# Tuning an antibody against a benzoate catabolism regulator

The target is the anaerobic benzoate catabolism transcriptional regulator from Sphingobacteriaceae.

Target sequence: MVAKAIRLLRQQRGWTQHDVAQRLEISIPSLSKIEAGITDLNLSRLNQIAKLFNLTTVELLSYSGSEEKSHSPSEMASAIFMY

Starting antibody Fv, with heavy (HC) and light (LC) chains each numbered sequentially: VH: QVQLQESGPGLVAPSQSLSITCTVSGFSLTDDDVNWVRQPPGKGLEWLGMIRFSGKTYYNSALKSRLSISKDNSKSQVFLKMNSLHTDDTARYYCARGMPFIMDYWGQGTTVTVSS VL: DIVLTQSPASLSASVGETVTITCRASGNIYRDVAWYQQKQGKSPQLLVYYASRLADGVPSRFSGSGSGTQYSLKINSLQPDDFGSYYCQHEYPPSTFGGGTKLEIK

In silico complex, binder last:
């Protein structure tokens, strides 16, 4: 579920919802709805969210909350798809 | 393939305005950000500003009063304007794609000389 | 605006040596740091982002580290191709660059 992935990625960076909302240029209530799974995300917004966390959209949609080490987005994608 | 190419005037007199165009291909300006960076001869990099996919702009605070960044999404062009030029504005000017804030693809740059 | 103080300004080293370049921020930048390499006459190239993540195609002998106001780029086992200038960047706008470090062959 992408909503949970977004929350986990934000928390791993130590960001507040305000920090993410500001970077995405959306309101804090809008981000809260996204993280609660209430908002249907279009592809454009999914792409912008993934970019913010230095992920491809596929990596974001596949994110399991695995412990992240310092790697590039492509290294992270490879680890995710090894399942 | 992602490409950025700067086009500018080459030589400009002091007190005049500088206009540089960044033409992009391989990505859409509705998806990605573009930064402007300059480098005086033999000196370091100086971030000038950026325009976000949304059209929101950010500027180097020391230069903000002289800078304007705009874009035309349909022409894949980003524009830098700098007013009130000084000889200190002589530099190589780059545009670079933001992802979102790191600059992963750079143009080759265009040299602008400010001289009377 | 965040001011980045990069040191040393220049550095001479031999192939095979390990070098460290530092970048100190005027305030906490929360790991929003990128590193760029620029070879003479060329455009800059991204090496590291978010303090420690390597860009695609960058050799693993490059590494970034740091937190708060103190960040470093380390180059293990210098190769001839590694000589050039290095810049740190505060990623979040308004963005700033460090003053640069010129890495020269001894």
């Amino acid at each position: 579920m992408v909503a949970k992935a977004i929350r986990l990625l934000r928390q791993q960076r130590g960001w507040t919802q305000h920090d993410v909302a500001q970077r995405l240029e959306i309101s804090i209530p809008s981000l809260s709805k996204i993280e609660a799974g209430i908002t249907d995300l279009n592809l454009s917004r999914l792409n912008q969210i993934a970019k913010l966390f230095n992920l491809t959209t596929v990596e974001l949609l596949s994110y399991s909350g695995s412990e992240e080490k310092s790697h590039s987005p492509s290294e992270m994608a490879s680890a995710i798809f090894m399942y | 393939q992602v490409q950025l190419q700067e086009s500018g005037p080459g030589l400009v007199a002091p007190s005049q305005s500088l206009s540089i165009t960044c033409t992009v291909s391989g990505f859409s300006l509705t998806d990605d950000d573009v930064n402007w960076v300059r480098q005086p001869p033999g000196k370091g990099l100086e971030w000038l500003g950026m325009i976000r996919f949304s059209g929101k702009t950010y500027y180097n605070s020391a230069l903000k009063s002289r800078l304007s960044i705009s874009k035309d999404n349909s022409k894949s062009q980003v524009f830098l304007k700098m007013n009130s030029l000084h000889t200190d504005d002589t530099a190589r000017y780059y545009c670079a794609r933001g992802m979102p804030f790191i600059m992963d693809y750079w143009g080759q740059g265009t040299t602008v000389t400010v001289s009377s | 605006d965040i001011v980045l103080t990069q040191s040393p300004a220049s550095l001479s080293a031999s192939v095979g040596e390990t070098v460290t370049i530092t970048c100190r921020a005027s305030g906490n930048i929360y790991r929003d740091v990128a590193w760029y390499q620029q070879k003479q006459g060329k455009s800059p190239q991204l090496l590291v982002y978010y303090a420690s993540r390597l860009a695609d195609g960058v050799p693993s002998r490059f590494s970034g580290s740091g937190s708060g106001t103190q960040y470093s780029l380390k180059i293990n086992s210098l190769q001839p191709d590694d000589f050039g200038s290095y810049y740190c960047q505060h990623e979040y706008p308004p963005s700033t660059f460090g003053g640069g470090t010129k890495l020269e062959i001894k």

All structures and binding effects here are computed predictions, not measurements.

## 1. What does HC F53R do in CDR-H2?

Prediction: This candidate is predicted to bind worse than the start, which remains the running best. HC F53 rests against Q48 on a target helix. With arginine, the complex cannot be modelled reliably, so we can only infer that a flexible, charged side chain is a poor substitute for the ring.

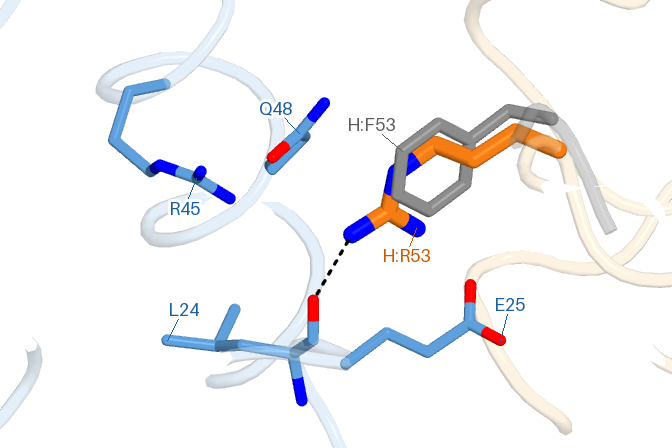
HC F53R near target E25 and Q48, with the old side chain gray, the new one orange and target residues blue. These views use one predicted model apiece and draw its polar contacts as dashes; the discussion ignores those that don't recur across predictions.

## 2. How does LC E91N fare in CDR-L3?

Prediction: Binding is predicted to be worse. The swap shortens the side chain and removes its charge, leaving no trustworthy pose. LC E91 has no stable contact with the target, so the contacts don't explain the loss.

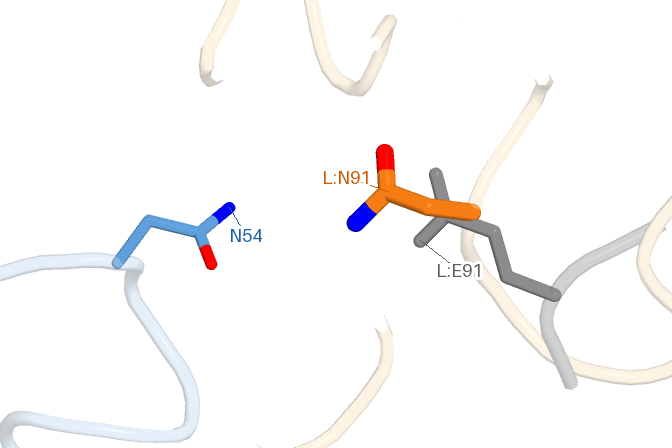
LC E91N, shown with target N54.

## 3. Does HC I102L matter in CDR-H3?

Prediction: The leucine version is predicted to bind worse. HC I102 only grazes target N54, yet moving its branch point leaves the antibody's placement uncertain. Isoleucine may help shape the loop, though the contacts cannot show that.

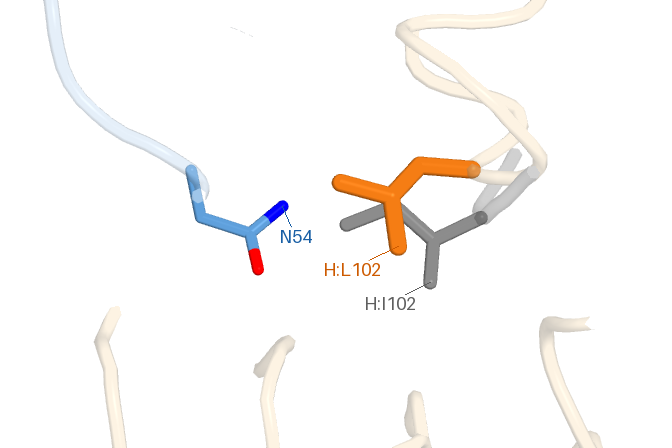
HC I102L beside target N54.

## 4. What about LC L54F in CDR-L2?

Prediction: Predicted binding is about the same, and the swap is not kept. Leucine brushes S72 in a target loop, and the larger phenylalanine settles against it. A ring probably gains little from covering such a small, polar residue.

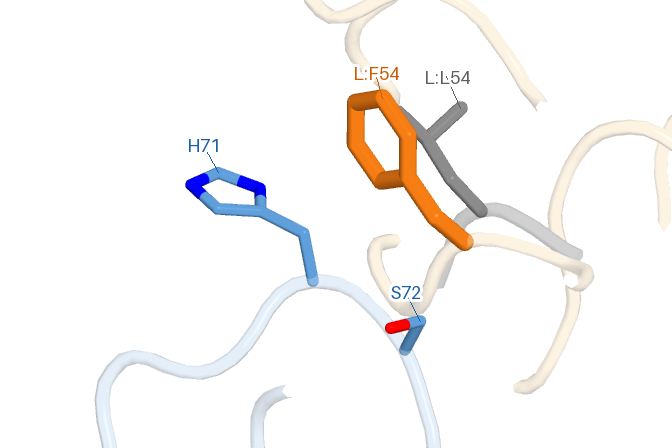
LC L54F near target H71 and S72.

## 5. What happens with HC F53T?

Prediction: This candidate is predicted to bind worse. Small, polar threonine replaces the ring lying on target Q48, and no reliable pose emerges. As with arginine, losing the flat aromatic face is a plausible cause.

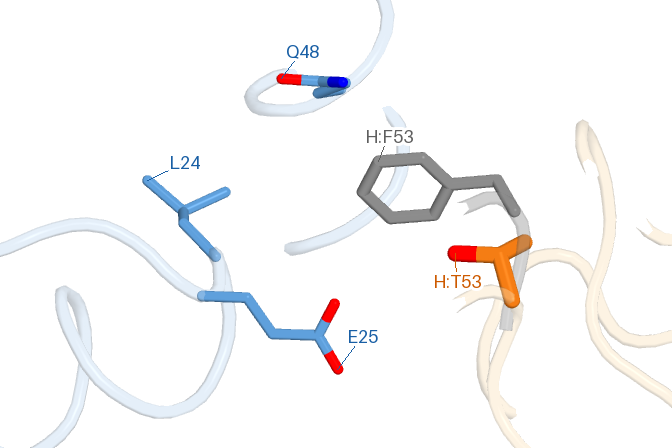
HC F53T with target L24, E25 and Q48.

## 6. How does LC Y30R fare in CDR-L1?

Prediction: It is predicted to bind better and becomes the running best. Tyrosine makes no lasting target contact here, whereas arginine forms a salt bridge with D19 on a target helix. Its length and positive charge appear to put an idle position to work.

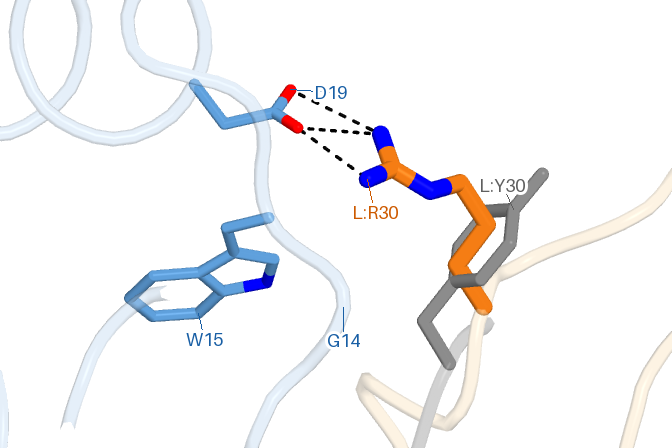
LC Y30R with target G14, W15 and D19.

## 7. What does HC D32N do in CDR-H1?

Prediction: The candidate is predicted to bind about as well, so aspartate stays. Its salt bridge with target K51 fades to a glancing touch with neutral asparagine, and the pose shifts. Either the bridge adds little or the new pose compensates.

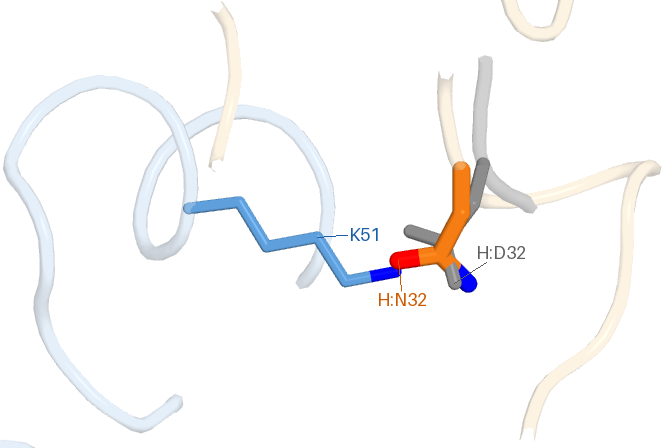
HC D32N beside target K51.

## 8. Does LC Y50F matter in CDR-L2?

Prediction: Better binding is predicted, and the swap joins LC Y30R in the running best. Tyrosine lies against target R13, while phenylalanine meets both R13 and target W15. Dropping the hydroxyl may let the ring nestle beside the tryptophan without burying a polar group.

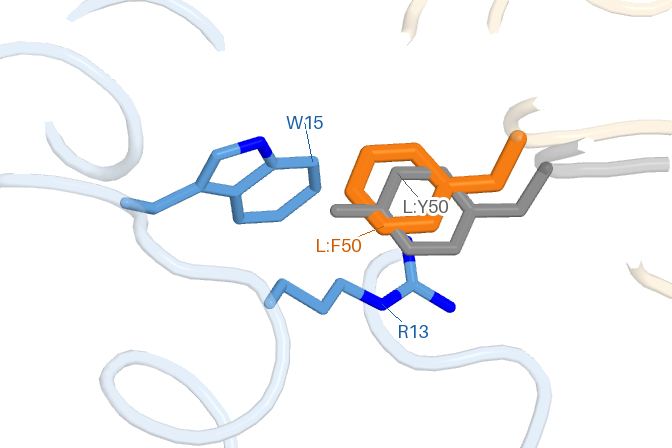
LC Y50F with target R13 and W15.

## 9. What about LC D56S in CDR-L2?

Prediction: Predicted binding is essentially unchanged, and the running best stands. LC D56 hydrogen-bonds to target S74 in the starting model but has no steady partner in the running best. Serine finds none either, so there seems little to lose or gain.

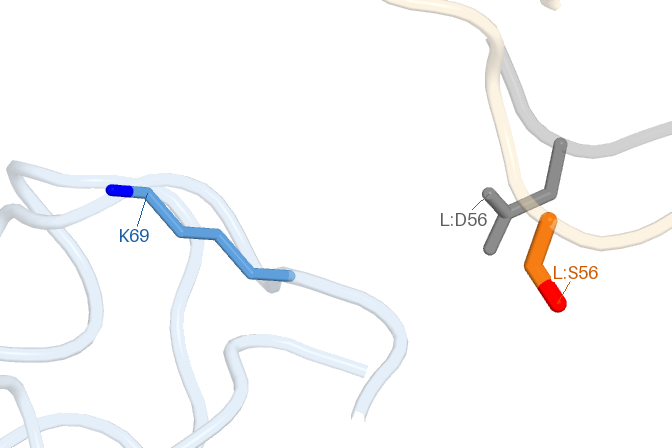
LC D56S, shown with target K69.

## 10. What happens with LC Y92D in CDR-L3?

Prediction: This candidate is predicted to bind far worse. Tyrosine covers Q22 and R23 on a target helix, and aspartate trades that packing for a salt bridge with R23.

Elsewhere, HC D31 and HC F53 lose target Q48, and LC F50 loses target W15. New contacts, from HC F53 to target E25 and LC D32 to target W15, don't make up the difference. The broad ring seems to seat the antibody in a way a charge pair cannot.

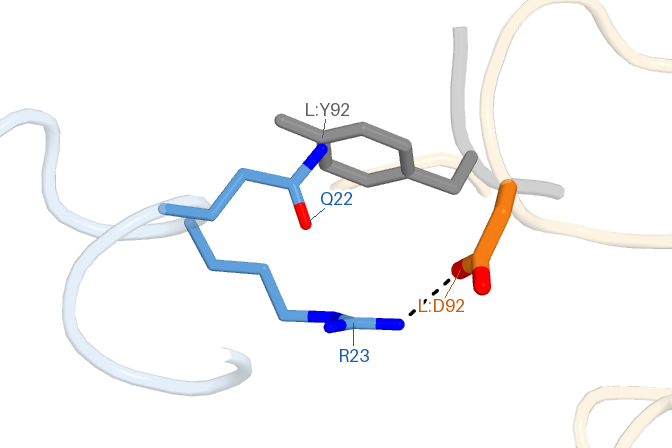
LC Y92D beside target Q22 and R23.

## 11. How does LC F50W fare?

Prediction: Tryptophan is predicted to bind worse. It keeps phenylalanine's packing on target R13 and W15 and also reaches target F53. However, the pose shifts, and although LC D32 gains a salt bridge with target R13, HC D31 loses its backbone hydrogen bonds to target Q48 and K51. The bigger ring may push the antibody out of position.

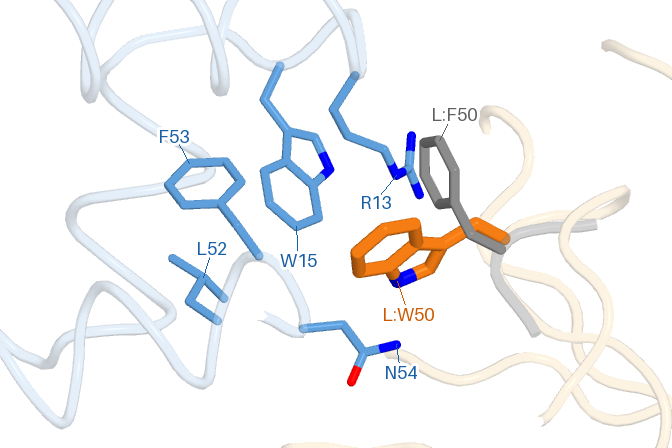
LC F50W with target R13, W15 and F53.

## 12. What does HC F53M do?

Prediction: Binding is predicted to be far worse. Methionine still touches target Q48 and adds target E25. Despite other new contacts nearby, HC R52 loses its salt bridge with E25, and HC D31 loses its backbone hydrogen bonds. Alongside arginine and threonine, this suggests the position needs a rigid ring, with hydrophobicity alone falling short.

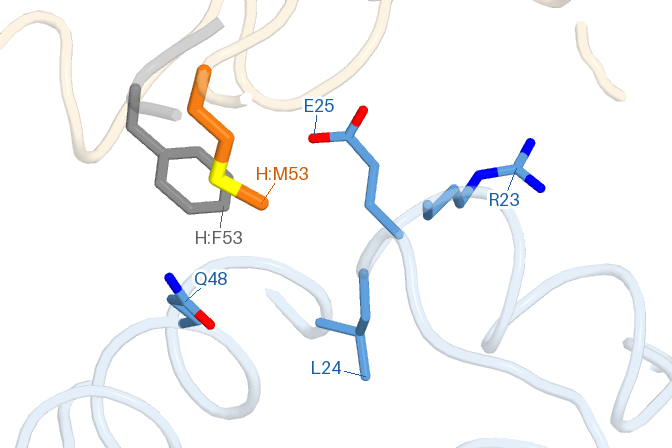
HC F53M near target E25 and Q48.

## 13. What about LC Y92P?

Prediction: The proline candidate is predicted to bind worse. It only skims target Q22 and R23, where tyrosine packs. HC P100 and HC F101 pick up contacts on that patch, but HC D31 and HC F53 again let go of target Q48. Like aspartate, proline probably offers too little surface.

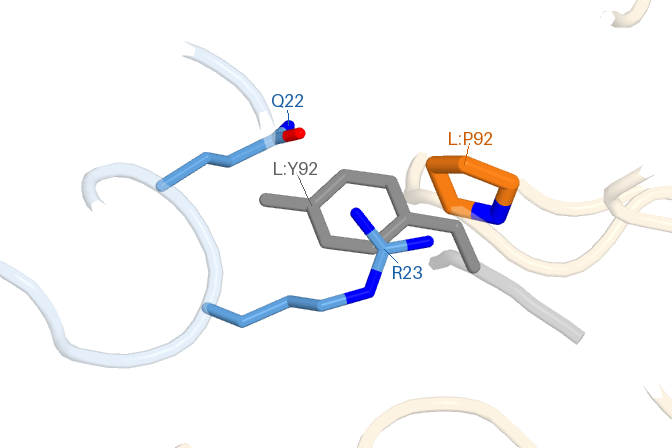
LC Y92P beside target Q22 and R23.

## 14. Does LC Y49R matter in the framework?

Prediction: Far worse binding is predicted. Both side chains lie against N54 in a target loop, so that contact doesn't explain the drop. HC D31 loses its backbone hydrogen bonds, while HC F53 gains target E25. Added positive charge may also be unwelcome near target K69.

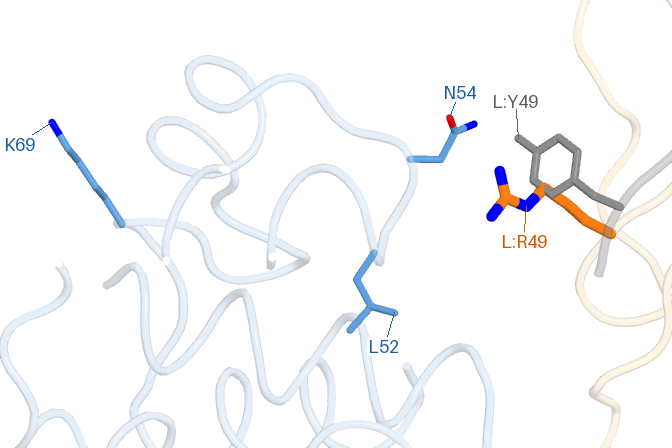
LC Y49R with target L52, N54 and K69.

## 15. What happens with LC Y49G?

Prediction: This candidate is predicted to bind worse. Removing the side chain removes the packing on target N54, and the same HC contacts change as with arginine. Together, these swaps suggest that tyrosine's neutral bulk supports the wider interface.

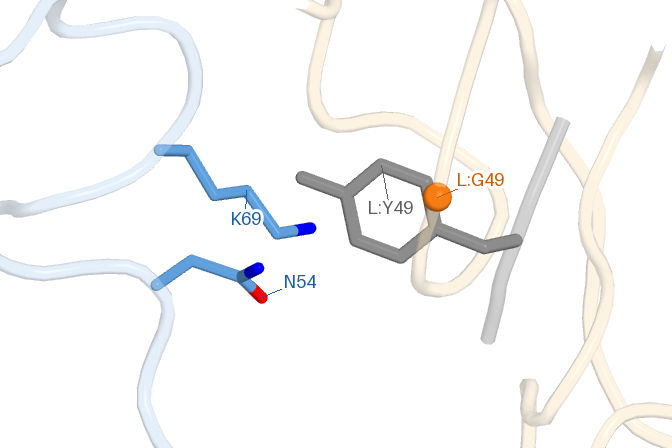
LC Y49G with target N54 and K69.

## 16. What does LC D32E do in CDR-L1?

Prediction: Glutamate is predicted to bind better and enters the running best. It preserves aspartate's salt bridge with target R23, while also packing against target W15 and hydrogen-bonding to it. One extra methylene apparently gives the same charge enough reach to serve both partners.

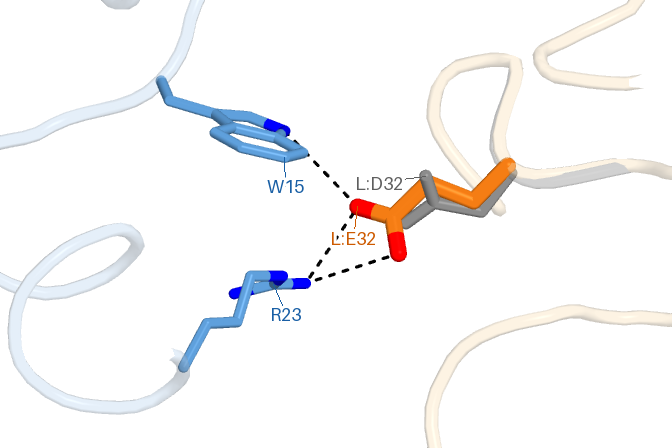
LC D32E with target W15 and R23, the old binder overlaid on the new pose.

## 17. How does LC L54F fare in this background?

Prediction: Once more, it is predicted to bind about the same and is left out. Where leucine grazes target S72, phenylalanine now lies along target H71, S72 and P73 in a shifted pose. Wider contact with this loop brings no evident benefit.

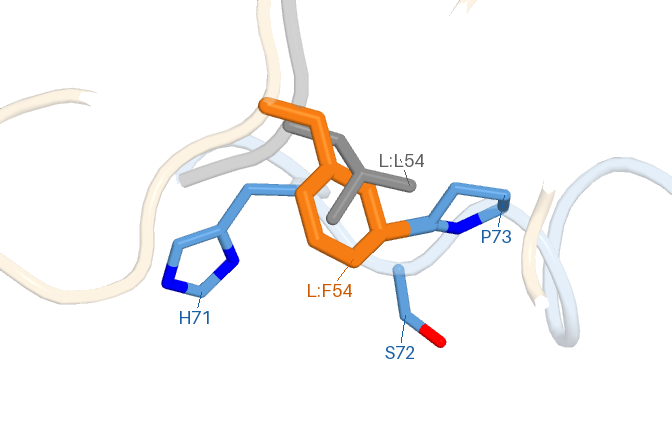
LC L54F near target H71, S72 and P73.

## 18. What about LC F50E?

Prediction: Worse binding is predicted, so phenylalanine stays. Its packing against target R13 gives way to a salt bridge with that residue, and the pose moves. The charge pair may not repay the cost of stripping water from glutamate and losing the ring.

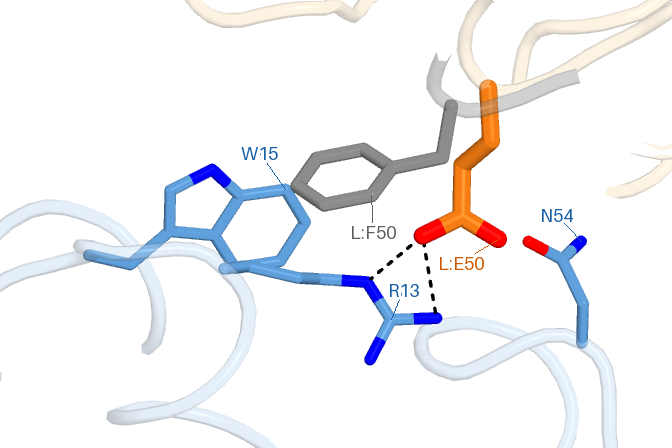
LC F50E with target R13, W15 and N54.

## The overall best

The best design carries LC Y30R, LC D32E and LC Y50F. It is predicted to bind far better than the start, with a confidently modelled interface.

Final sequence: VH: QVQLQESGPGLVAPSQSLSITCTVSGFSLTDDDVNWVRQPPGKGLEWLGMIRFSGKTYYNSALKSRLSISKDNSKSQVFLKMNSLHTDDTARYYCARGMPFIMDYWGQGTTVTVSS VL: DIVLTQSPASLSASVGETVTITCRASGNIRREVAWYQQKQGKSPQLLVYFASRLADGVPSRFSGSGSGTQYSLKINSLQPDDFGSYYCQHEYPPSTFGGGTKLEIK

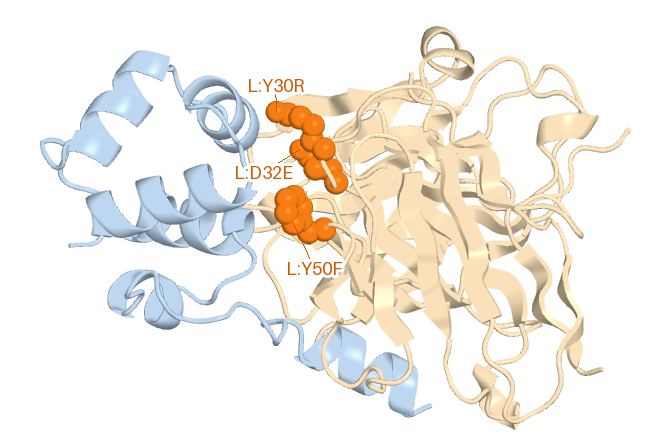
The whole final complex, with the target pale blue, the binder pale orange and side chains that differ from the start as orange spheres.

## What this target wants from a binder

Around target W15, D19 and R23, the predictions favor long, complementary charges: arginine at LC 30 for D19, and glutamate at LC 32 for R23 and W15.

They also favor aromatic rings: phenylalanine at LC 50 against target R13, tyrosine at LC 92 over target Q22 and R23, tyrosine at LC 49 on target N54, and phenylalanine at HC 53 on target Q48. Worth preserving too are the salt bridge from HC R52 to target E25 and the backbone hydrogen bonds from HC D31 to target Q48 and K51. Losing those hydrogen bonds repeatedly accompanies weaker predicted binding.

The predictions argue against trading a packed ring for a salt bridge, enlarging LC 50 to tryptophan, or assuming that LC E91 and HC I102 are free to change because they hardly meet the target.